# Editing a nanobody against a Balneolales PIN-domain protein

The starting design was a 119-residue nanobody (VHH) seated against a mostly helical face of its target, a predicted nucleic acid-binding PIN-domain protein from Balneolales. All structures and binding effects described here were computed, not measured in a laboratory.

Target sequence: MSKLLVDTNVLVYGIDQDSQFYSKARDVIENTKNQLFTTSKNLSEFLAVVTRSSGYDLEPDLALEILEEIIAGVTILYPNHESLAIFLELIGRYSPTGLRVHDFEMISIGLAHEVDEFATFNIRDFEPIKEVSLLKL

Starting nanobody: EVQLVESGGGLVKPGGSLRLSCAASGFTISKYRMAWFRQAPGKEREFVSKITISGRIKYADSVKGRFTISRDNAKNSLYLQMNSLRAEDTAVYYCARGPLVFFGGPVIWGQGTLVTVSS

Computed backbone of the complex, before any changes:
């Protein structure tokens, strides 16, 4: 079993049949050789993305039921003292700005739990980061 | 093999009670939305109650206050306690496993159990 941390965009595209990324997201989600992980932050981000009125505009009750499904089948990682220490070290090393800081929060949580392989469609943002391996999508 | 097997149906007088059971095999019920539906003769199958993965419960208006859904994850079973039964509750009751949106998967139905409420 390969431990794989999935980014919010993989979760979102995994339910969006109209997305050009749907098929690749399904390949990740349906591969039984993957043990899937995500973070508690990715769960809240998922809800925000899928309920946004200018986007998917899912009914909140439906969005929550889908989230419950994800929680039942994906291992959820939580921040802790070690992830904060890793976060500060990575921020110091890579000096990210703006919203890219959130990518480092997710990475730090993964690394603190010994998960260093990531699935994301934001390849360019993650490629420079030496501490992670990216699943080829 | 994925199966849902209902039991506990029977003939009962108005005002009486019955407890329906649904034994699940081939999957873990706590990972799915689970529901009861019913179908009266000559009518469409209608929603009765559901319990979500996290345990949130919903009822059709016609059964609120009289029916109670529950599940026992250790026994992998779903229950419907039916109190204050009325003639209108006469139907075949079906246990259902809800579809999966994220992981993919169809609705799964049991074969049903007949409840007859009659004098």
């Amino acid at each position: 079993m390969s431990k794989l941390l999935v980014d919010t965009n993989v979760l979102v595209y995994g339910i969006d049949q109209d997305s050009q990324f749907y098929s690749k997201a399904r390949d990740v989600i349906e591969n039984t050789k993957n043990q899937l992980f995500t973070t508690s932050k990715n769960l809240s981000e998922f809800l925000a993305v899928v309920t946004r009125s200018s986007g998917y505009d899912l009914e909140p009750d439906l969005a929550l039921e889908i989230l419950e499904e994800i929680i039942a089948g994906v291992t959820i990682l939580y921040p802790n003292h070690e992830s904060l220490a890793i976060f500060l070290e990575l921020i110091g090393r890579y000096s990210p700005t703006g919203l890219r800081v959130h990518d480092f929060e997710m990475i730090s949580i993964g690394l603190a739990h010994e998960v260093d392989e990531f699935a994301t469609f934001n390849i360019r943002d993650f490629e420079p980061i030496k501490e992670v391996s990216l699943l080829k999508l | 093999e994925v199966q849902l097997v209902e039991s506990g149906g029977g003939l009962v007088k108005p005002g009486g009670s019955l407890r329906l059971s649904c034994a699940a095999s081939g999957f873990t019920i706590s990972k799915y939305r689970m529901a009861w539906f019913r179908q009266a003769p000559g009518k469409e199958r209608e929603f009765v109650s559901k319990i979500t993965i996290s345990g949130r419960i919903k009822y059709a208006d016609s059964v609120k206050g009289r029916f109670t859904i529950s599940r026992d994850n250790a026994k992998n079973s779903l229950y419907l306690q039916m109190n204050s039964l009325r003639a209108e509750d006469t139907a075949v009751y079906y246990c259902a496993r809800g579809p999966l949106v994220f992981f993919g998967g169809p609705v799964i139905w049991g074969q049903g159990t007949l409840v007859t409420v009659s004098s």

Residues are numbered sequentially along each chain, not by an antibody scheme.

The binder's CDR1 and CDR2 loops met an acidic stretch of helix. Its Arg33 and Lys50 formed salt bridges with target Glu65, Arg56 with target Glu68, and Lys58 with target Asp61. In CDR3, Val101, Phe102 and Phe103 covered a largely hydrophobic target patch of Leu11, Ile15, Ile29, Ile66, Ile70 and Gly73, while their backbone hydrogen-bonded to target Glu69.

Each mutant was made from and compared with the current lead, meaning the best design so far.

## 1. G98L

Following G98L, the nanobody was predicted to bind far more weakly than the starting design. Binder Gly98, in CDR3, had no steady target contact, yet the mutant could not be placed reliably on the target. A larger, less flexible residue may have disturbed the loop's shape.

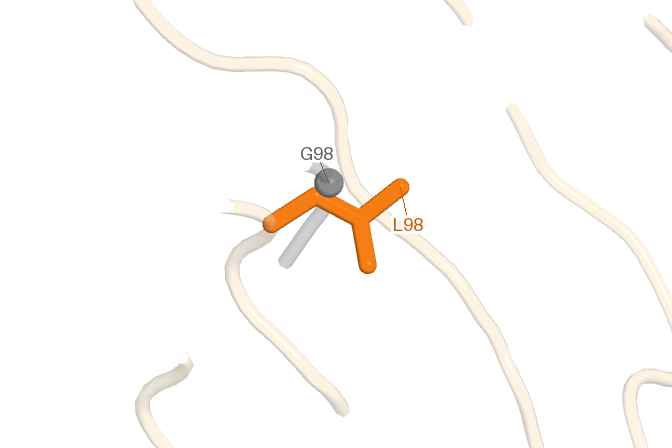
G98L, with no target residue near enough to draw; close-ups show the old side chain in gray, the new in orange and target residues in blue. Here and below, any dashes link polar atoms that lie close in one sampled model; the text follows the consensus of the predictions, so the two can differ.

## 2. S54G

With S54G in place, modelled binding was stronger, and this mutant became the current lead. In CDR2, Ser54 had packed against and hydrogen-bonded to target Glu68. Glycine bonded to that glutamate through its backbone, perhaps because its flexibility let the loop present the main chain more comfortably.

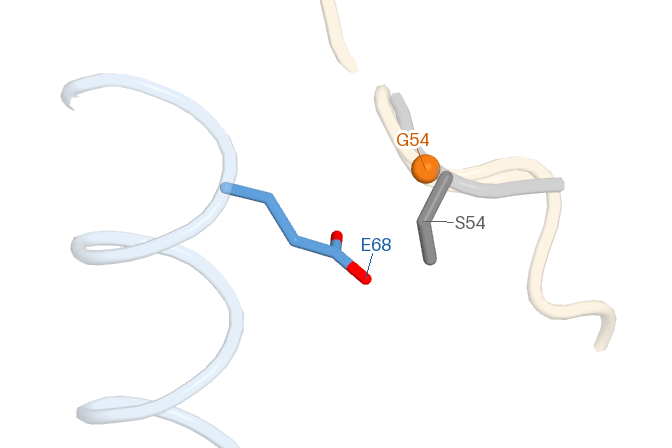
S54G beside target Glu68.

## 3. I53R/F102N

I53R/F102N sharply reduced predicted binding. Binder Ile53 had rested on target Glu68 and Glu69, and binder Phe102 had reached target Leu11, Ile15, Ile29 and Ile70. No dependable binding arrangement emerged. A small, polar asparagine probably suited that hydrophobic patch poorly, although the arginine may also have contributed.

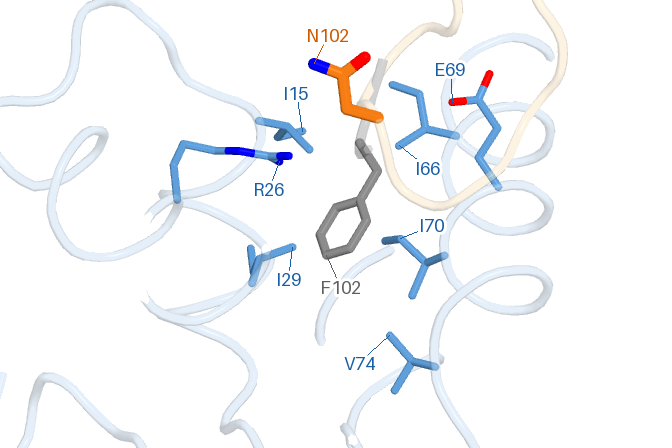
F102N with target Ile15, Arg26, Ile29, Ile66 and Ile70.

## 4. I29L/G54S/V101R

After I29L/G54S/V101R, computed affinity was much lower. Binder Ile29 had made no steady contact, Gly54 had bonded to target Glu68, and Val101 had packed against target Ile15 and Ile66. The mutant's placement was uncertain. Putting a charge beside those isoleucines may have been costly, but the favorable glycine was lost too.

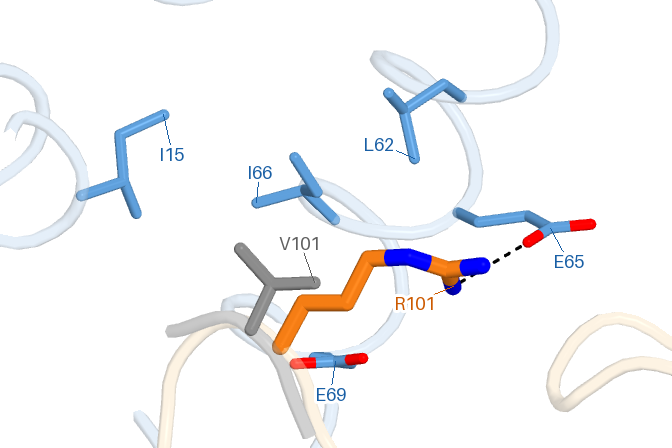
V101R with target Ile15, Leu62, Glu65, Ile66 and Glu69.

## 5. L100R/V101I/P106E

With L100R/V101I/P106E, the nanobody was expected to bind better, and all three CDR3 edits were carried forward. Arg100 kept leucine's packing against target Glu69 and added a salt bridge to it. Ile101 held target Ile66 and Glu69, though it missed valine's contact with target Ile15. Binder position 106 made no steady contact before or after. The charge pairing may have helped, but no edit was tested alone.

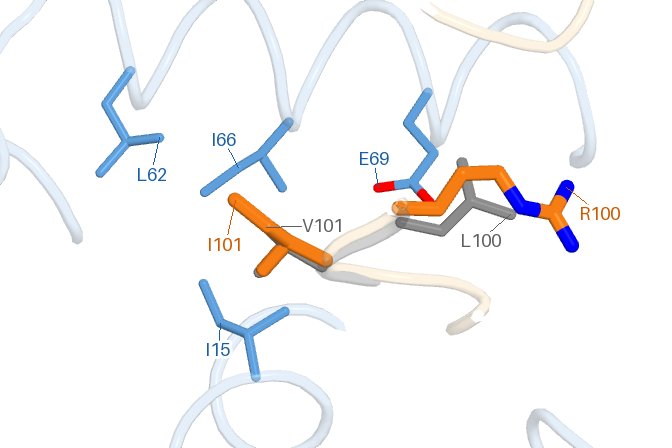
V101I and L100R with target Ile15, Leu62, Ile66 and Glu69.

## 6. R33K/F102R

Following R33K/F102R, the modelled nanobody bound far more weakly. Binder Arg33 had paired with target Glu65 and Phe102 had covered the hydrophobic patch, whereas the mutant found no convincing position. Lysine preserved the charge at 33, so a charged arginine in place of the ring seemed the likelier cause.

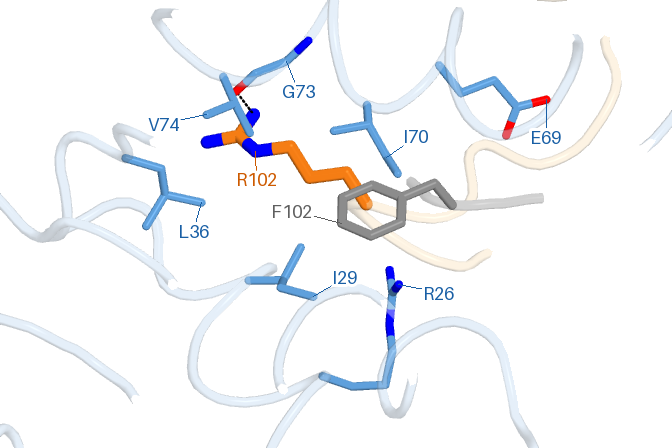
F102R with target Arg26, Ile29, Glu69 and Ile70.

## 7. F103I

With F103I in place, predicted binding was far weaker than for the current lead. Binder Phe103 had lain against target Ile29, Glu69 and Gly73; with isoleucine, the complex could not be modelled confidently. Hydrophobicity alone was apparently insufficient. Glycine leaves a shallow spot on a helix, which a flat ring may cover better than a branched side chain.

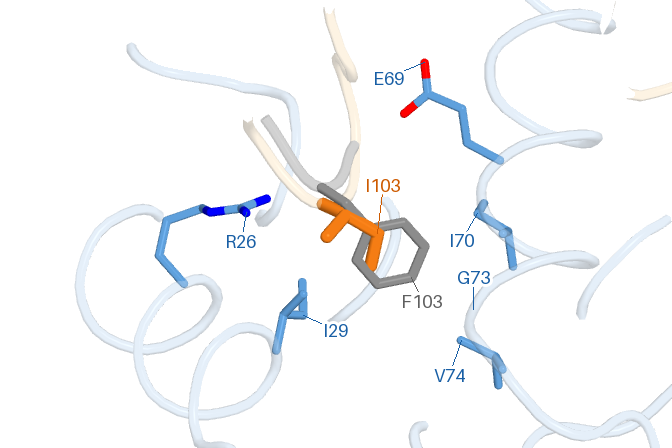
F103I with target Ile29, Glu69, Ile70 and Gly73.

## 8. I53Y

I53Y greatly reduced computed binding. In CDR2, Ile53 had packed against target Glu68 and Glu69, while tyrosine touched Glu68 and Ala72. The binder also lost Gly54's backbone bond to target Glu68 and Arg100's salt bridge, suggesting that the bulkier ring displaced its neighbors.

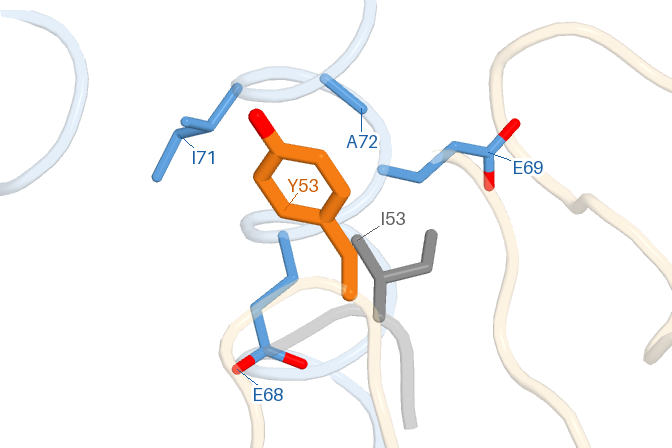
I53Y with target Glu68, Glu69, Ile71 and Ala72.

## 9. I101V/F103Y

Predicted affinity after I101V/F103Y was reduced. Binder Val101 regained target Ile15, but Tyr103 lacked phenylalanine's contact with target Ile29, and Arg100 lost its salt bridge. The added hydroxyl may have shifted the ring, although the valine's share remained unknown.

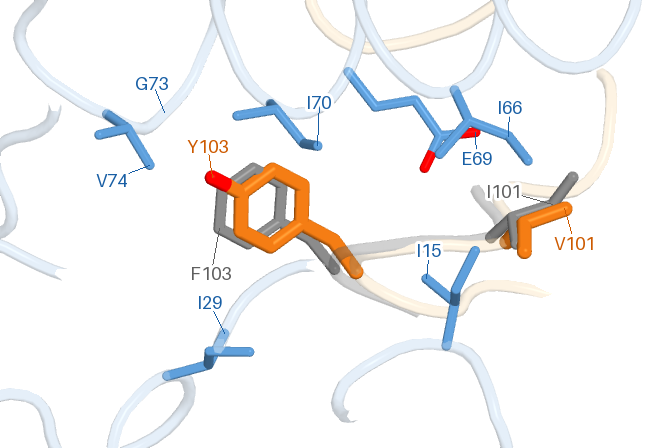
F103Y and I101V with target Ile15, Ile29, Ile66, Glu69 and Gly73.

## 10. I101K/F103M

Carrying I101K/F103M, the nanobody was expected to bind worse. Binder Lys101 still packed against target Ile66, presumably through its hydrocarbon stem. Met103 retained target Glu69 and Gly73 but not Ile29. Binder Phe102 gained target Val74, while Arg100's salt bridge disappeared. The two flexible side chains may have fitted less snugly than those they replaced.

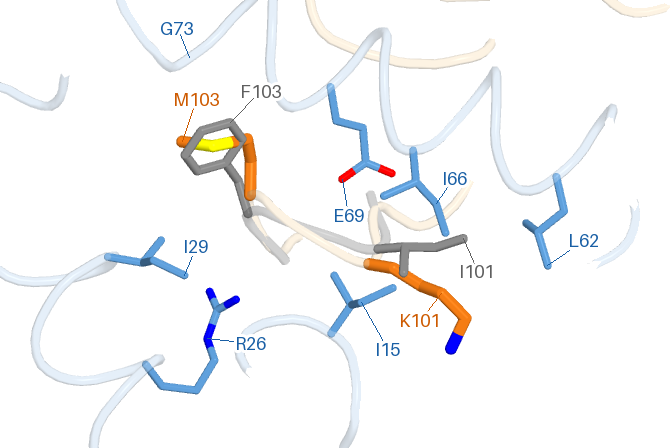
F103M and I101K with target Ile29, Ile66, Glu69 and Gly73.

## 11. I29F/R33S

Following I29F/R33S, the nanobody was predicted to bind more strongly, and both CDR1 edits joined the current lead. Binder position 29 still made no steady contact, and Ser33 only grazed target Glu65, giving up arginine's salt bridge. Arg100's bridge went too, while binder Lys31 gained packing against target Ala72. These contacts did not readily explain the improvement.

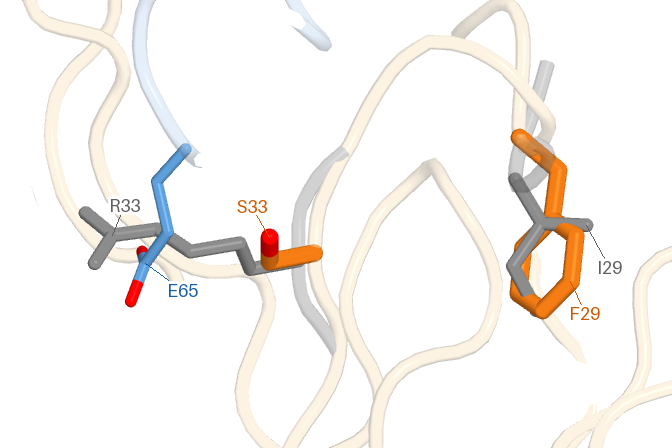
R33S and I29F with target Glu65.

## 12. G54L/F102Y/F103N

With G54L/F102Y/F103N in place, modelled binding was weaker than for the new lead. Binder Leu54 added packing against target Glu68 and Ile71, and Tyr102 hydrogen-bonded to the backbone of target Leu11. Asn103 bonded to target Glu69 but lost the ring's packing. Binder Lys31, Thr52 and Ile101 also lost contacts, including one with target Ile15 that Ile101 made in the current lead. The losses apparently outweighed the gains.

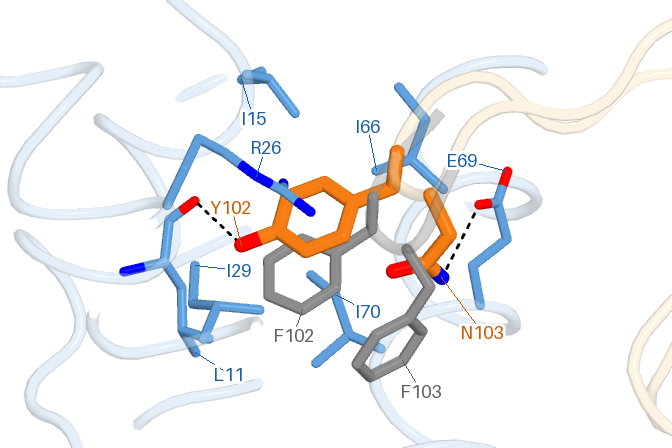
F102Y and F103N with target Leu11, Ile15, Ile29 and Glu69.

## 13. K58R

K58R did essentially nothing to predicted binding and was not kept. In CDR2, Lys58 had formed a salt bridge with target Asp61, whereas arginine made no lasting contact. That bridge therefore seemed to contribute little.

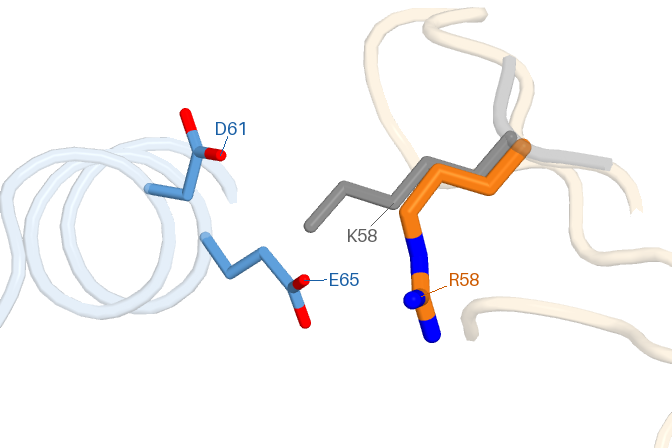
K58R with target Asp61 and Glu65.

## 14. K31F/I101V/F103H

Computed affinity after K31F/I101V/F103H fell steeply. Binder Phe31 only brushed target Ala72, where lysine had packed, and Val101 kept isoleucine's partners. His103 added a hydrogen bond to the backbone of target Glu69 but lost target Ile29. A more polar ring may have suited this surface poorly, though it was not tested alone.

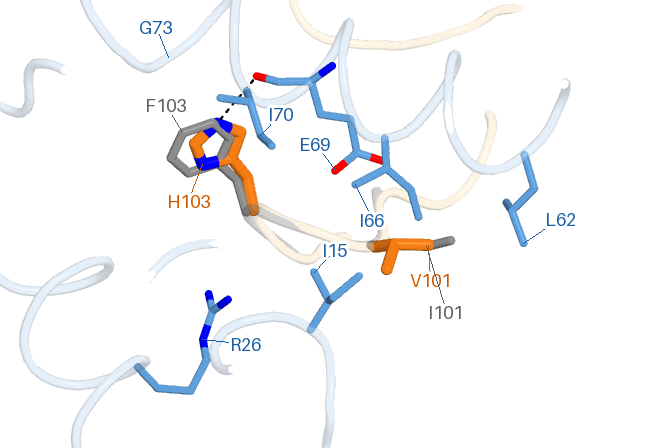
F103H and I101V with target Ile15, Ile66, Glu69 and Gly73.

## 15. I101M/F102W

With I101M/F102W, the nanobody was expected to bind far worse. Binder Met101 exchanged target Ile15 for Leu62, while Trp102 kept all of phenylalanine's partners and added target Ile66. The contacts offered no clear reason for so large a drop, though crowding was a possibility.

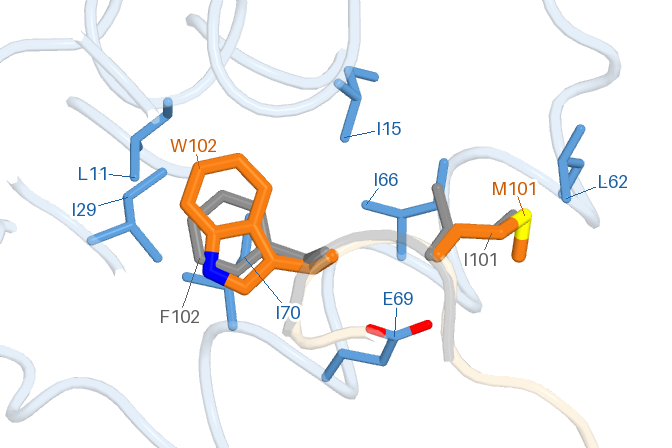
F102W and I101M with target Leu11, Ile15, Ile29, Leu62 and Ile66.

## 16. K58N/F103Y

Following K58N/F103Y, the modelled nanobody bound more weakly. Binder Asn58 lost the bridge to target Asp61, and Tyr103 again missed target Ile29, although Phe102 gained target Ile66. Because K58R had shed the same bridge without evident cost, tyrosine was the likelier cause.

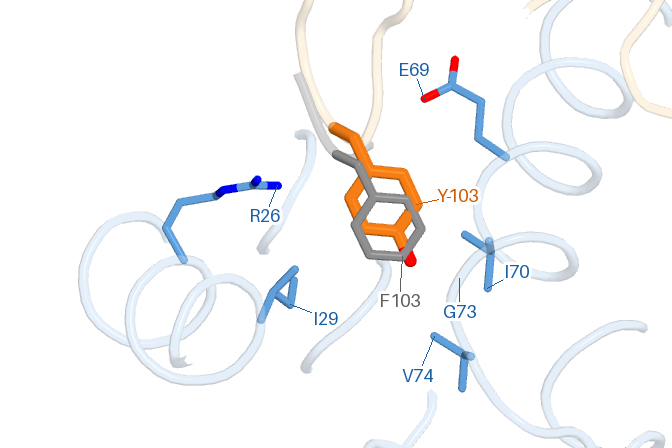
F103Y with target Ile29, Glu69, Ile70 and Gly73.

## 17. S33T/G98L/R100L

With S33T/G98L/R100L in place, predicted binding was weaker than for the current lead. Locally, little changed: binder Thr33 grazed target Glu65, Leu98 made no steady contact, and Leu100 packed against target Glu69. Despite some new packing elsewhere, binder Ile101 lost target Ile15 and Phe103 lost its backbone bond to target Glu69, suggesting that CDR3 had shifted.

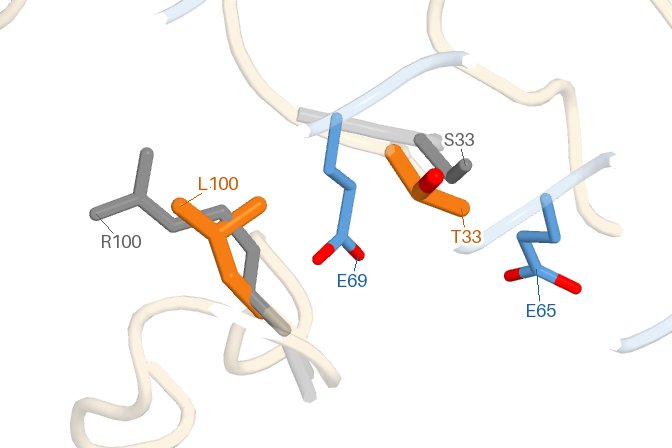
R100L and S33T with target Glu65 and Glu69.

## 18. G54S/R100F/I101V

G54S/R100F/I101V greatly reduced computed binding. Binder Ser54 still hydrogen-bonded to target Glu68, Phe100 traded packing against target Glu69 for a backbone bond, and Val101 left target Ile15 to pack against Glu65 and Glu69 as well as Ile66. Binder Lys50, Pro99 and Phe102 gained contacts while Lys31 and Ile53 lost some. This suggested a less favorable seating, with no single edit identifiable as the cause.

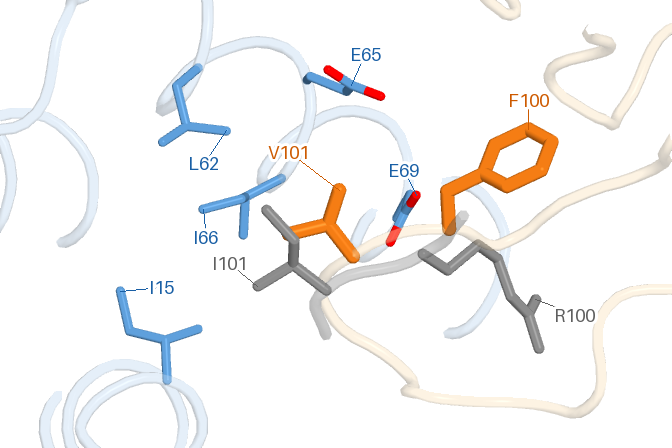
I101V and R100F with target Ile15, Glu65, Ile66 and Glu69.

## The final design and what the target favors

The best design was mutant 11, carrying I29F/R33S/S54G/L100R/V101I/P106E. It was predicted to bind far better than the start, with a confidently modelled interface.

Final sequence: EVQLVESGGGLVKPGGSLRLSCAASGFTFSKYSMAWFRQAPGKEREFVSKITIGGRIKYADSVKGRFTISRDNAKNSLYLQMNSLRAEDTAVYYCARGPRIFFGGEVIWGQGTLVTVSS

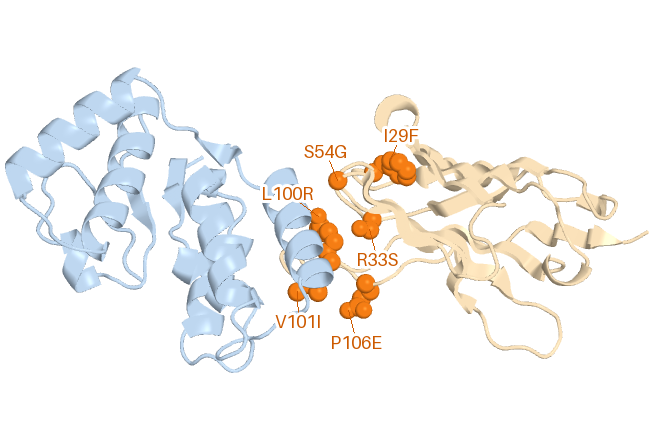
The final complex, with the target in pale blue, the binder in pale orange and side chains that differ from the start as orange spheres.

The predictions favored a hydrophobic CDR3 tip whose backbone hydrogen-bonded to target Glu69. Binder Ile101 supplied a branched aliphatic side chain against target Ile15 and Ile66, Phe102 a nonpolar ring among target Leu11, Ile15, Ile29 and Ile70, and Phe103 another across target Ile29 and Gly73. Every mutant replacing either phenylalanine fared worse, though only position 103 was tested alone.

Along the acidic helix, the predictions preferred isoleucine to tyrosine at binder position 53 and glycine to serine at 54. Binder Lys50 and Arg56 paired with target Glu65 and Glu68 but were never varied, while the salt bridges from positions 33, 58 and 100 appeared dispensable. The modelling argued against charged or polar replacements at binder positions 101 to 103 and extra bulk at 53, 98 or 102, even where they brought new contacts.